# Designing a minibinder against a thioesterase family protein: a strand edge, a helix and a few charges

The most distinctive feature of this target site is a phenylalanine on a strand whose edge is open to a partner. It offers a binder two things at once: a greasy aromatic side chain to cover and a backbone to pair with. The target is a thioesterase family protein from Pseudomonadota, and the binder is an 83-residue minibinder. Every structure and every binding effect described here is computed; none has been measured.

Target sequence: MLSTRRSLTVEFGHCDPSGIVFNPNYFQWLDFSVHALLAAAGLTLKGLVTERGMDGIPLVDMKAKFFAPSRWGDVLDLEVGFAKLHRSAFEIEHKVWNAGTLAMEAIETRVWTVFDHEAKRIKAKAIPDDIVALFTGEAKGD

Starting binder sequence: MKLLALEIEASPEVKKAFEEKVKRILKNSSGSTLSDIMKVAAALSEVQEEDGGDPPITIRVVFEADGMDIEEVKEILSEIRND

Predicted starting complex, target first:
Amino acid sequence: MLSTRRSLTVEFGHCDPSGIVFNPNYFQWLDFSVHALLAAAGLTLKGLVTERGMDGIPLVDMKAKFFAPSRWGDVLDLEVGFAKLHRSAFEIEHKVWNAGTLAMEAIETRVWTVFDHEAKRIKAKAIPDDIVALFTGEAKGD
Amino acid sequence: MKLLALEIEASPEVKKAFEEKVKRILKNSSGSTLSDIMKVAAALSEVQEEDGGDPPITIRVVFEADGMDIEEVKEILSEIRND
């Protein structure tokens, strides 16, 4: 299934007073990685909302595992990819590497939603087949 | 927004300290999923040892998605576990 990588350098402002990354920053970086993964599929959230009738992809489940601290000045490699696709939900896997050592990993579950005008609320809907093909990496994201 | 479940795998001492902090976070929830995850993550930073000889720490948080029916979210997550 489709995946991509990005890198960043840990800045002083990401850290607690001891120079160790403050854990909330990992989750902000993971959120940025999800947008990068969509871009690798040729997609943006804005485009999906405006062109495909999607309401959003809300996060409903996050499992994170922390192995080792990262420090000011470290260069992190962030892997992000689709791990599993369901009818209306999909799992995204993250791995954050620090010089070849796994610092943390996470699996998050998001739901493909539309606004249901009859119910006047957002509801889960099956992921369109062409979007599924982009997520699996079987289709070109021209 | 409502936290539906919190699970932690850690030493008993870390687990106890973390769960106490999360209880306070839940009472003061902002209603934003990212903001609440970040508060849980901050609580974890407060209880982790700097030089860690401890096993890796695992957290899992489950949220009601804003605007979705809570029972729909539970049904979806149940279906995923059965796939």

That phenylalanine is the target's Phe66. In the starting model, binder strand 2 (Ile57 to Phe63) pairs with the target strand from Val60 to Phe66. Binder helix 2 lies against the target helix carrying Asn23, Pro24 and Phe27. Binder helix 3 and the loop before it cover Val60, Val111, Ile122 and His86. Each step below is compared with the current lead, which at first is this starting design.

## Glu72 to Ile

This mutation, in helix 3 of the binder, is predicted to be neutral, and the current lead stays as it is. The Glu72 side chain hydrogen-bonds to the backbone of the target's Ala124, while Ile72 makes no lasting contact. Elsewhere, binder Pro55 gains packing on Phe67, but binder Glu49 comes near Asp16, another acid. The lost hydrogen bond probably contributes little by itself.

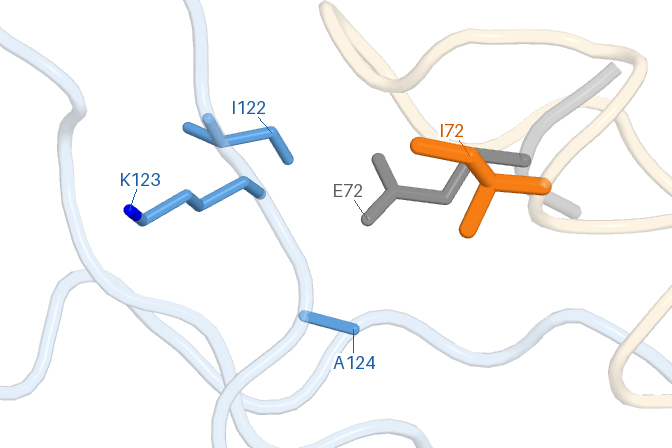
Close-up of Glu72 to Ile, with target residues Ile122, Lys123 and Ala124. Each close-up shows one of several predicted models, with close polar atoms joined by dashes; the text goes by what most predictions agree on, which may be fewer bonds.

## Ile57 to Val with Ile59 to Glu

Together, these two strand 2 mutations are predicted to be deleterious, so the lead is unchanged. In the lead, both isoleucines pair through their backbones with the target strand, Ile57 with Phe66 and Ile59 with Ala64, and Ile59 also packs on Phe66. The variant's placement is too uncertain to list new contacts. A charged glutamate is a likely poor match for Phe66, though the pair is not separated here.

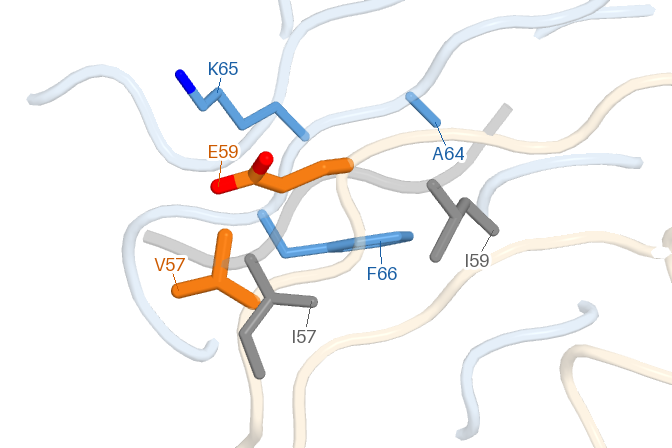
Close-up of Ile59 to Glu and Ile57 to Val, with target residues Ala64, Lys65 and Phe66.

## Arg60 to Gln with Gly67 to Lys

This pair makes a poorer predicted binder, and the lead stands. Arg60, on strand 2, forms a salt bridge with the target's Asp61 and packs on Lys63; Gly67, in the following loop, only grazes Arg121 and Ile122. No trustworthy model shows what replaces these contacts. Glutamine has no charge to offer Asp61, which may be part of the cost, but Lys67 could also contribute.

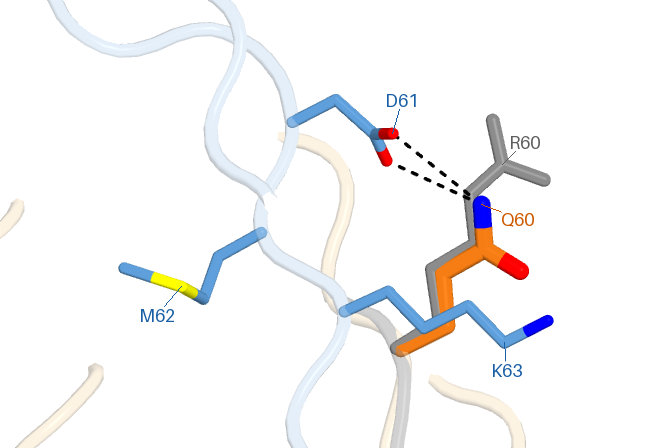
Close-up of Arg60 to Gln, with target residues Asp61, Met62 and Lys63.

## Ile59 to Leu with Asp83 to Ser

The combination is predicted to be beneficial and becomes the current lead. Leu59 keeps the backbone pairing with Ala64 but loses the packing on Phe66. At the binder's C-terminal end, Asp83 gives up a hydrogen bond to His86, and Ser83 touches Lys84 and His86 only lightly. One gain is a backbone hydrogen bond between binder Gly67 and Ile122. The contacts do not readily explain the improvement, and neither mutation can be credited alone.

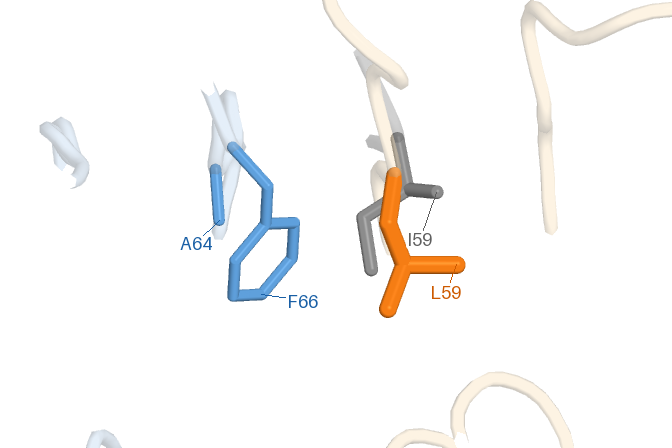
Close-up of Ile59 to Leu, with target residues Ala64 and Phe66.

## Arg60 to Ala with Ile80 to Leu

Against the new lead, this pair is computed to be unfavorable and is not carried forward. Ala60 still packs on Lys63 but loses the salt bridge to Asp61. In helix 3, residue 80 trades packing on His86 for packing on Lys84, Glu91 and Thr109, plus a backbone hydrogen bond to Lys84. Since this end gains contacts, the lost charge pairing at Asp61 is the more plausible cause, though not a proven one.

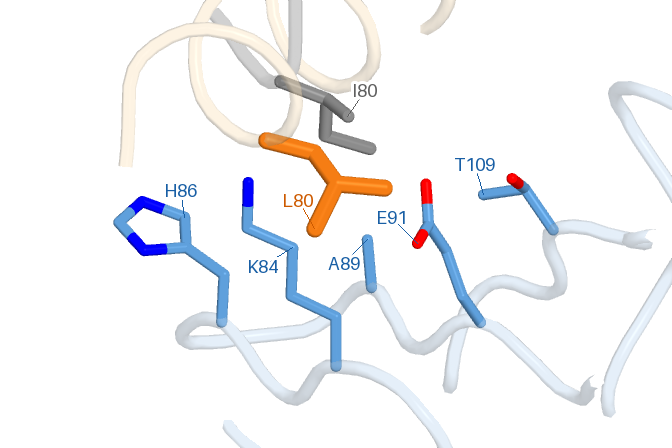
Close-up of Ile80 to Leu, with target residues Lys84, His86, Ala89, Glu91 and Thr109.

## Leu44 to Met with Arg60 to Lys

This double mutant is expected to be a weaker binder, so the lead remains. On helix 2, Met44 keeps Leu44's packing on Phe66 and adds Asn23. On strand 2, Lys60 still packs on Lys63 but no longer forms the salt bridge with Asp61, despite keeping its positive charge. The Gly67 backbone bond to Ile122 also disappears. Losing the Asp61 pairing may again matter, but the two mutations are not separated.

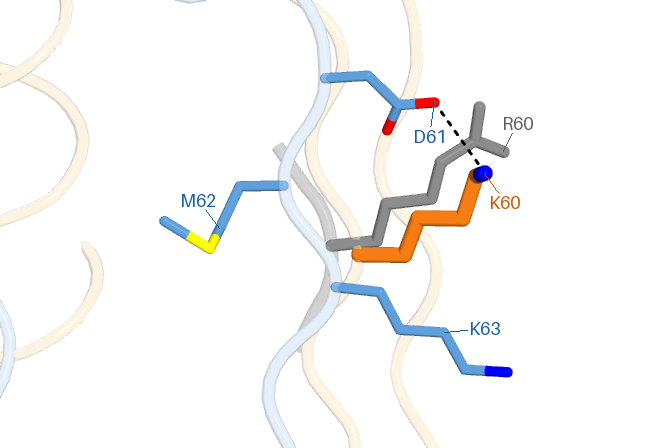
Close-up of Arg60 to Lys, with target residues Asp61, Met62 and Lys63.

## Leu59 to Val

Made alone, this mutation is predicted to be deleterious, and Leu59 stays in the lead. The backbone pairing with Ala64 survives, and binder Glu72 even gains packing on Ala124. What changes at the site is mainly side-chain size, so the shorter valine probably fills the space less well.

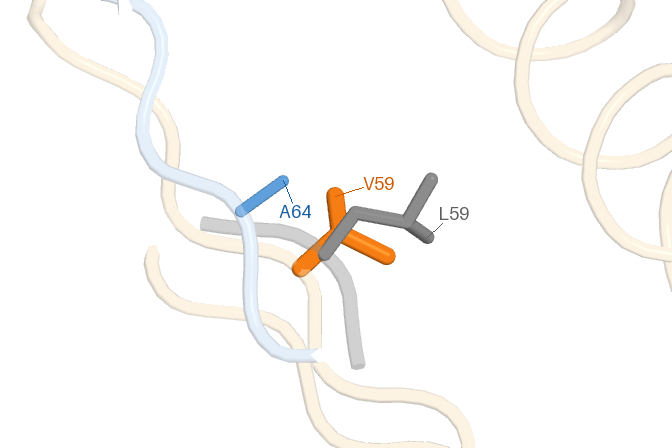
Close-up of Leu59 to Val, with target residue Ala64.

## Ala41 to Arg

This single mutation on helix 2 is predicted to be strongly deleterious, and the lead is kept. Ala41 sits against the target's Asn23, Pro24 and Phe27, where the two helices meet. With arginine there, the model no longer gives a dependable placement. A long, charged side chain probably does not fit where a methyl group packs.

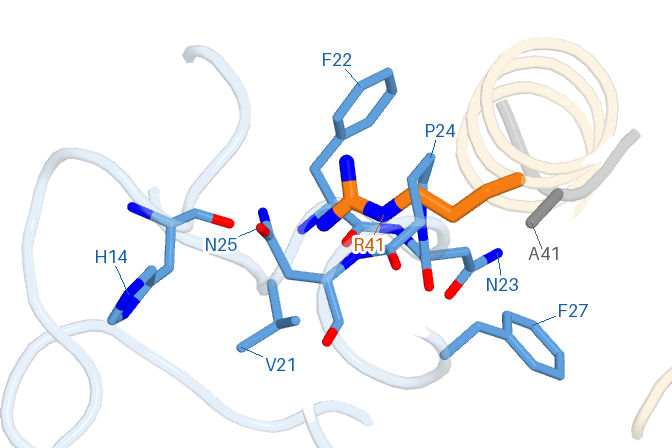
Close-up of Ala41 to Arg, the variant laid onto the earlier design's pose, with target residues including Phe22, Asn23, Pro24 and Phe27.

## Leu34 to Trp with Ser45 to Leu

These helix 2 mutations together give a poorer predicted binder, so neither is kept. Trp34 holds on to Phe27 but loses Asp31. Ser45 packs on Phe22 and Asn23 and hydrogen-bonds to both the side chain and backbone of Asn23; Leu45 turns to Phe66 and Ala68 instead. Nearby, Thr33, Ile37 and Ala41 each lose a contact, while Met38, Lys39 and Phe63 each gain one. Giving up a polar partner for Asn23 is a reasonable suspect.

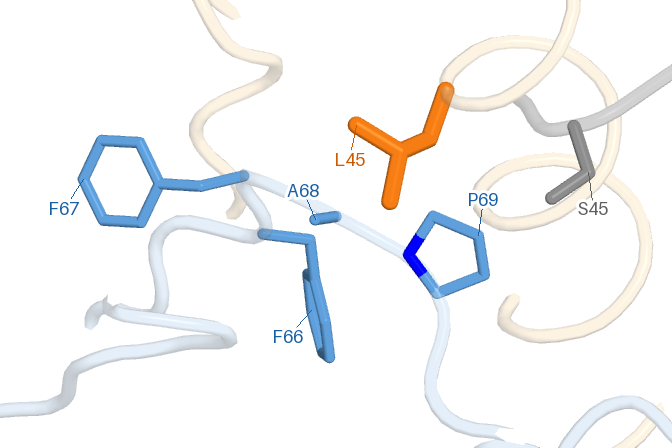
Close-up of Ser45 to Leu, the old binder laid onto the new pose, with target residues Phe66, Phe67, Ala68 and Pro69.

## Gln48 to Arg with Ile80 to Val

This pair is predicted to be beneficial and becomes the current lead. Gln48, in the loop after helix 2, merely brushes Asn23. Arg48 forms a salt bridge with Asp16, packs on Ile20, and hydrogen-bonds to Asn23 and the backbone of Val21. In helix 3, Val80 keeps the packing on His86 and adds Glu91, while Ser83 gains hydrogen bonds to Lys84 and His86. Opposite charges at Arg48 and Asp16 offer a natural explanation, but Val80 may share the credit.

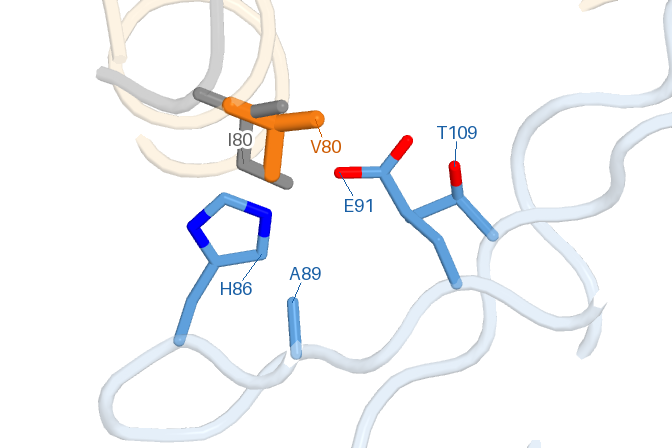
Close-up of Ile80 to Val, with target residues His86, Ala89, Glu91 and Thr109.

## Thr33 to Pro

At the start of helix 2, this mutation is computed to be favorable, and the lead now carries Pro33. Threonine and proline both pack on the target's Leu59, and binder Phe63 now reaches that leucine too. Replacing a polar hydroxyl with a nonpolar ring beside Leu59 may help, although the change in contacts is small.

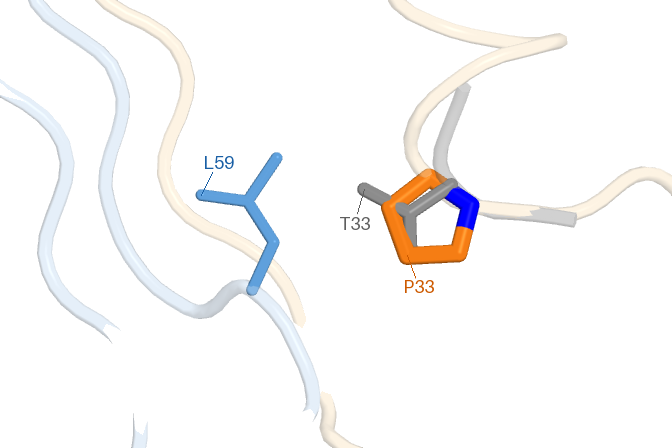
Close-up of Thr33 to Pro, with target residue Leu59.

## Asp36 to Asn with Met68 to Phe

The pair is expected to be a much weaker binder, and the lead is unchanged. Residue 36, on helix 2, has no lasting target contact in either form. In the loop before helix 3, Met68 packs on Ile122 and Ala124; Phe68 spreads over those two plus Pro58, Val60, Val111, Thr113 and Lys123. Meanwhile, Gly67 loses its backbone bond to Ile122, and Val73 and Leu77 lose Val60. The bulkier ring may gain its contacts at its neighbors' expense.

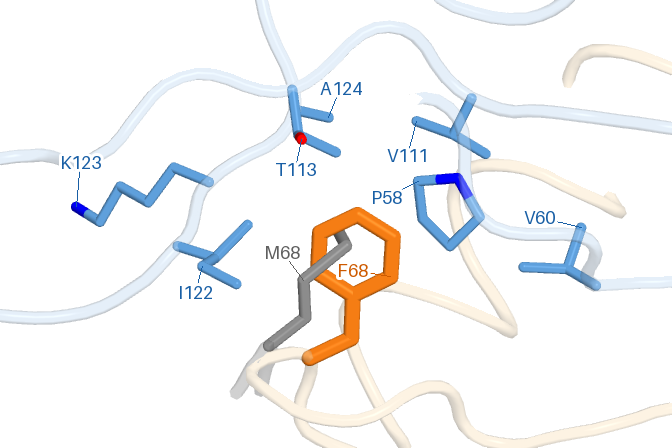
Close-up of Met68 to Phe, with target residues including Val60, Val111, Ile122 and Ala124.

## Arg60 to His with Met68 to Phe

This combination is also predicted to be strongly deleterious and is dropped. His60 replaces the salt bridge with a hydrogen bond to Asp61 and packs on both Asp61 and Lys63. Phe68 again makes broad contacts, from Val60 to Ala124, while the Gly67 bond to Ile122 and Leu77's packing on Val60 are lost. The same trade-off around a bulky Phe68 is a likely cause, with His60's share unresolved.

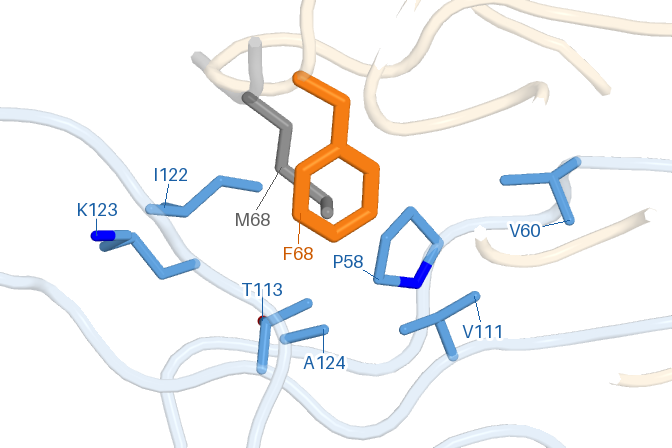
Close-up of Met68 to Phe, with target residues including Val60, Thr113, Ile122 and Lys123.

## Glu72 to Ser with Val73 to Ser

These neighboring helix 3 mutations are predicted to be deleterious together, so the lead stays put. Ser72 loses the hydrogen bond to Ala124's backbone, and Ser73 loses Val73's packing on Val60. Leu77 also leaves Val60, and Val80 leaves Glu91. New contacts, including a salt bridge from binder Glu75 to Arg87, do not compensate. A small polar serine is probably a poor substitute for valine beside Val60.

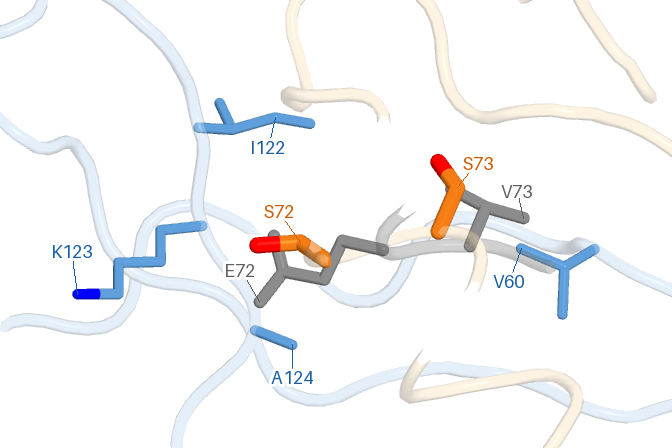
Close-up of Glu72 to Ser and Val73 to Ser, with target residues Val60, Ile122, Lys123 and Ala124.

## Met38 to Leu with Ile57 to Val

The pair is a poorer predicted binder than the lead, which is retained. On helix 2, Leu38 keeps Met38's packing on Pro24; on strand 2, Val57 keeps Ile57's backbone pairing with Phe66. The one listed loss is indirect: binder Leu34 no longer packs on Phe27. This step cannot say which mutation is responsible.

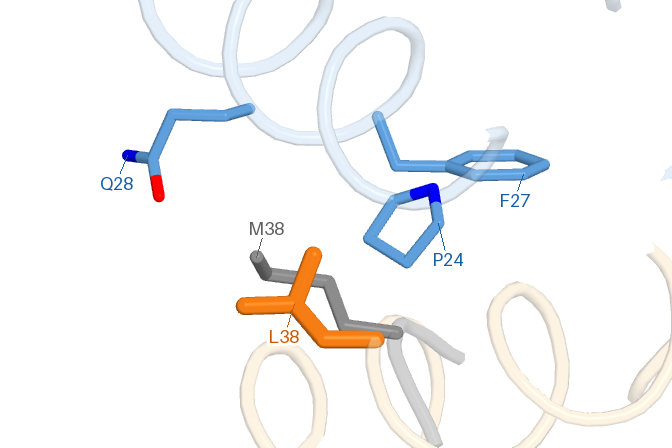
Close-up of Met38 to Leu, with target residues Pro24, Phe27 and Gln28.

## Val61 to Arg with Asp66 to Met

This pair is predicted to be strongly deleterious, and the lead holds. Val61 sits mid-strand, pairing through its backbone with the target's Met62, while Asp66 lightly touches Ile122 from the loop. The model of the variant is too unsure to describe either replacement. A large charged residue beside Met62 is a plausible problem, but Met66 is not excluded.

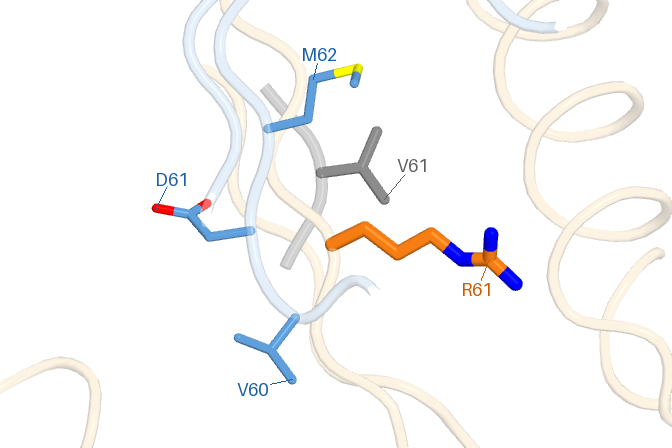
Close-up of Val61 to Arg, with target residues Val60, Asp61 and Met62.

## Met38 to Leu

On its own, this mutation is still predicted to be deleterious, so Met38 remains in the lead. Leu38 packs on Pro24 as methionine does, and Leu34 again loses Phe27. The harm therefore does not require Val57. Leucine's different shape may disturb how the helix settles against Phe27.

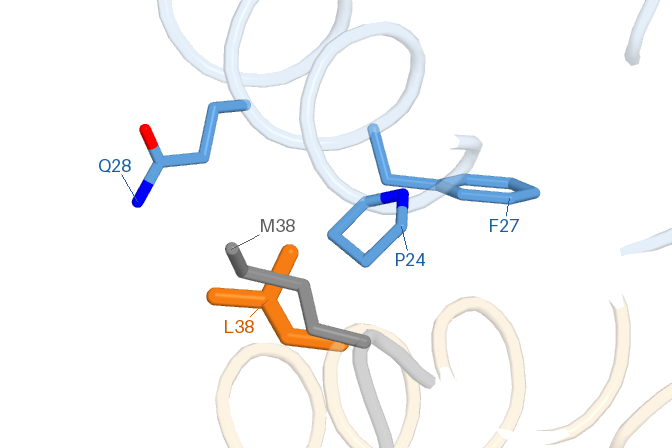
Close-up of Met38 to Leu, with target residues Pro24, Phe27 and Gln28.

## Pro55 to Leu with Arg60 to His

This combination is expected to be a stronger binder and becomes the current lead. Pro55, in the loop before strand 2, has no lasting target contact, whereas Leu55 packs on Phe66, Phe67 and Ala68. His60 swaps the salt bridge for a hydrogen bond to Asp61 while packing on Asp61 and Lys63. Thr58 loses Lys65. New hydrophobic cover over two phenylalanines is the likelier source of the gain, though His60 is not tested alone.

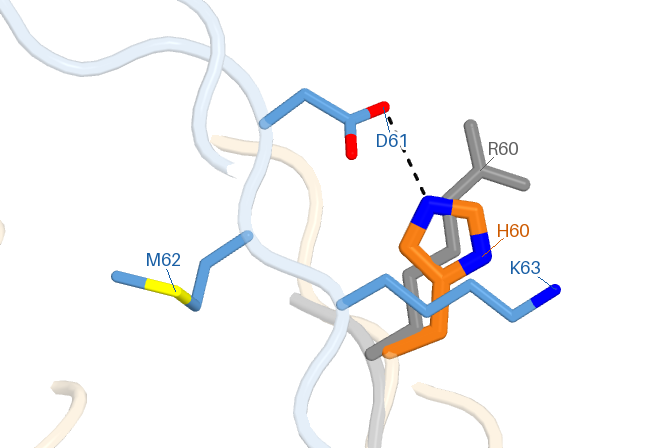
Close-up of Arg60 to His, with target residues Asp61, Met62 and Lys63.

## Ala43 to Val

This helix 2 mutation is predicted to be beneficial and joins the lead. Neither alanine nor valine at 43 has a lasting target contact. Instead, Leu34 and Met38 on the same helix both gain packing on Gln28. Any benefit is therefore probably indirect, and the contacts alone do not show how it arises.

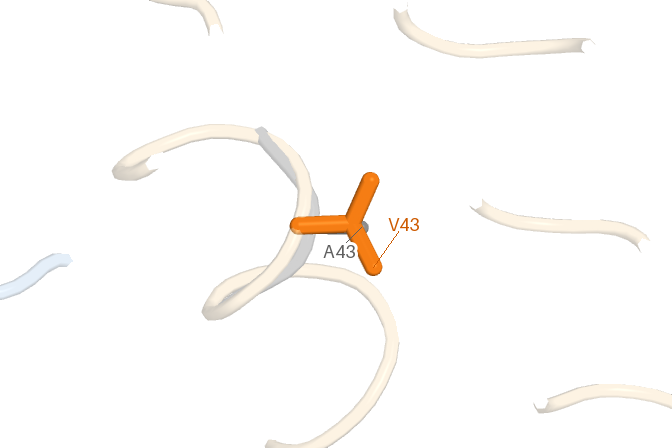
Close-up of Ala43 to Val, where no target residue is close enough to be drawn.

## The final design

The lead after Ala43 to Val is the overall best, and it is predicted to be a far stronger binder than the starting design. Its modelled interface is confident.

Final binder sequence: MKLLALEIEASPEVKKAFEEKVKRILKNSSGSPLSDIMKVAAVLSEVREEDGGDLPITLHVVFEADGMDIEEVKEILSEVRNS

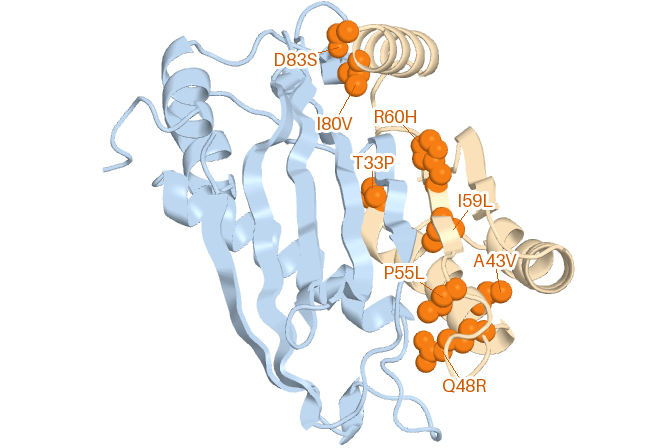
The whole final complex, with the target in pale blue, the binder in pale orange, and the side chains that differ from the start shown as orange spheres.

## What this target wants from a binder

The predictions favor a strand that pairs with target residues 60 to 66 and carries hydrophobic side chains. Leucine at binder position 59 is preferred to valine, the one comparison there made in isolation. Arginine at 61 and glutamate at 59 appear only in losing pairs, so they are best treated as risks.

Against the target's Asn23, Pro24 and Phe27, helix 2 needs a close fit: small Ala41, Met38 rather than leucine, and probably Ser45 to satisfy Asn23. Arginine at 41 is the clearest thing to avoid. Pro33 suits Leu59, and Val43 helps without touching the target.

Two acidic residues reward attention. Asp16 appears to welcome Arg48. Asp61 seems to want a partner at position 60, where arginine and histidine both occur in leads, while alanine, lysine and glutamine appear only in losing pairs. Leu55 is a promising cover for Phe66 and Phe67.

Around Val60 and Ile122, the predictions favor Met68 and Val73. Phenylalanine at 68 fares very badly with two different partners, a warning that more contacts need not mean better predicted binding. Position 72 looks more tolerant, since isoleucine there is neutral.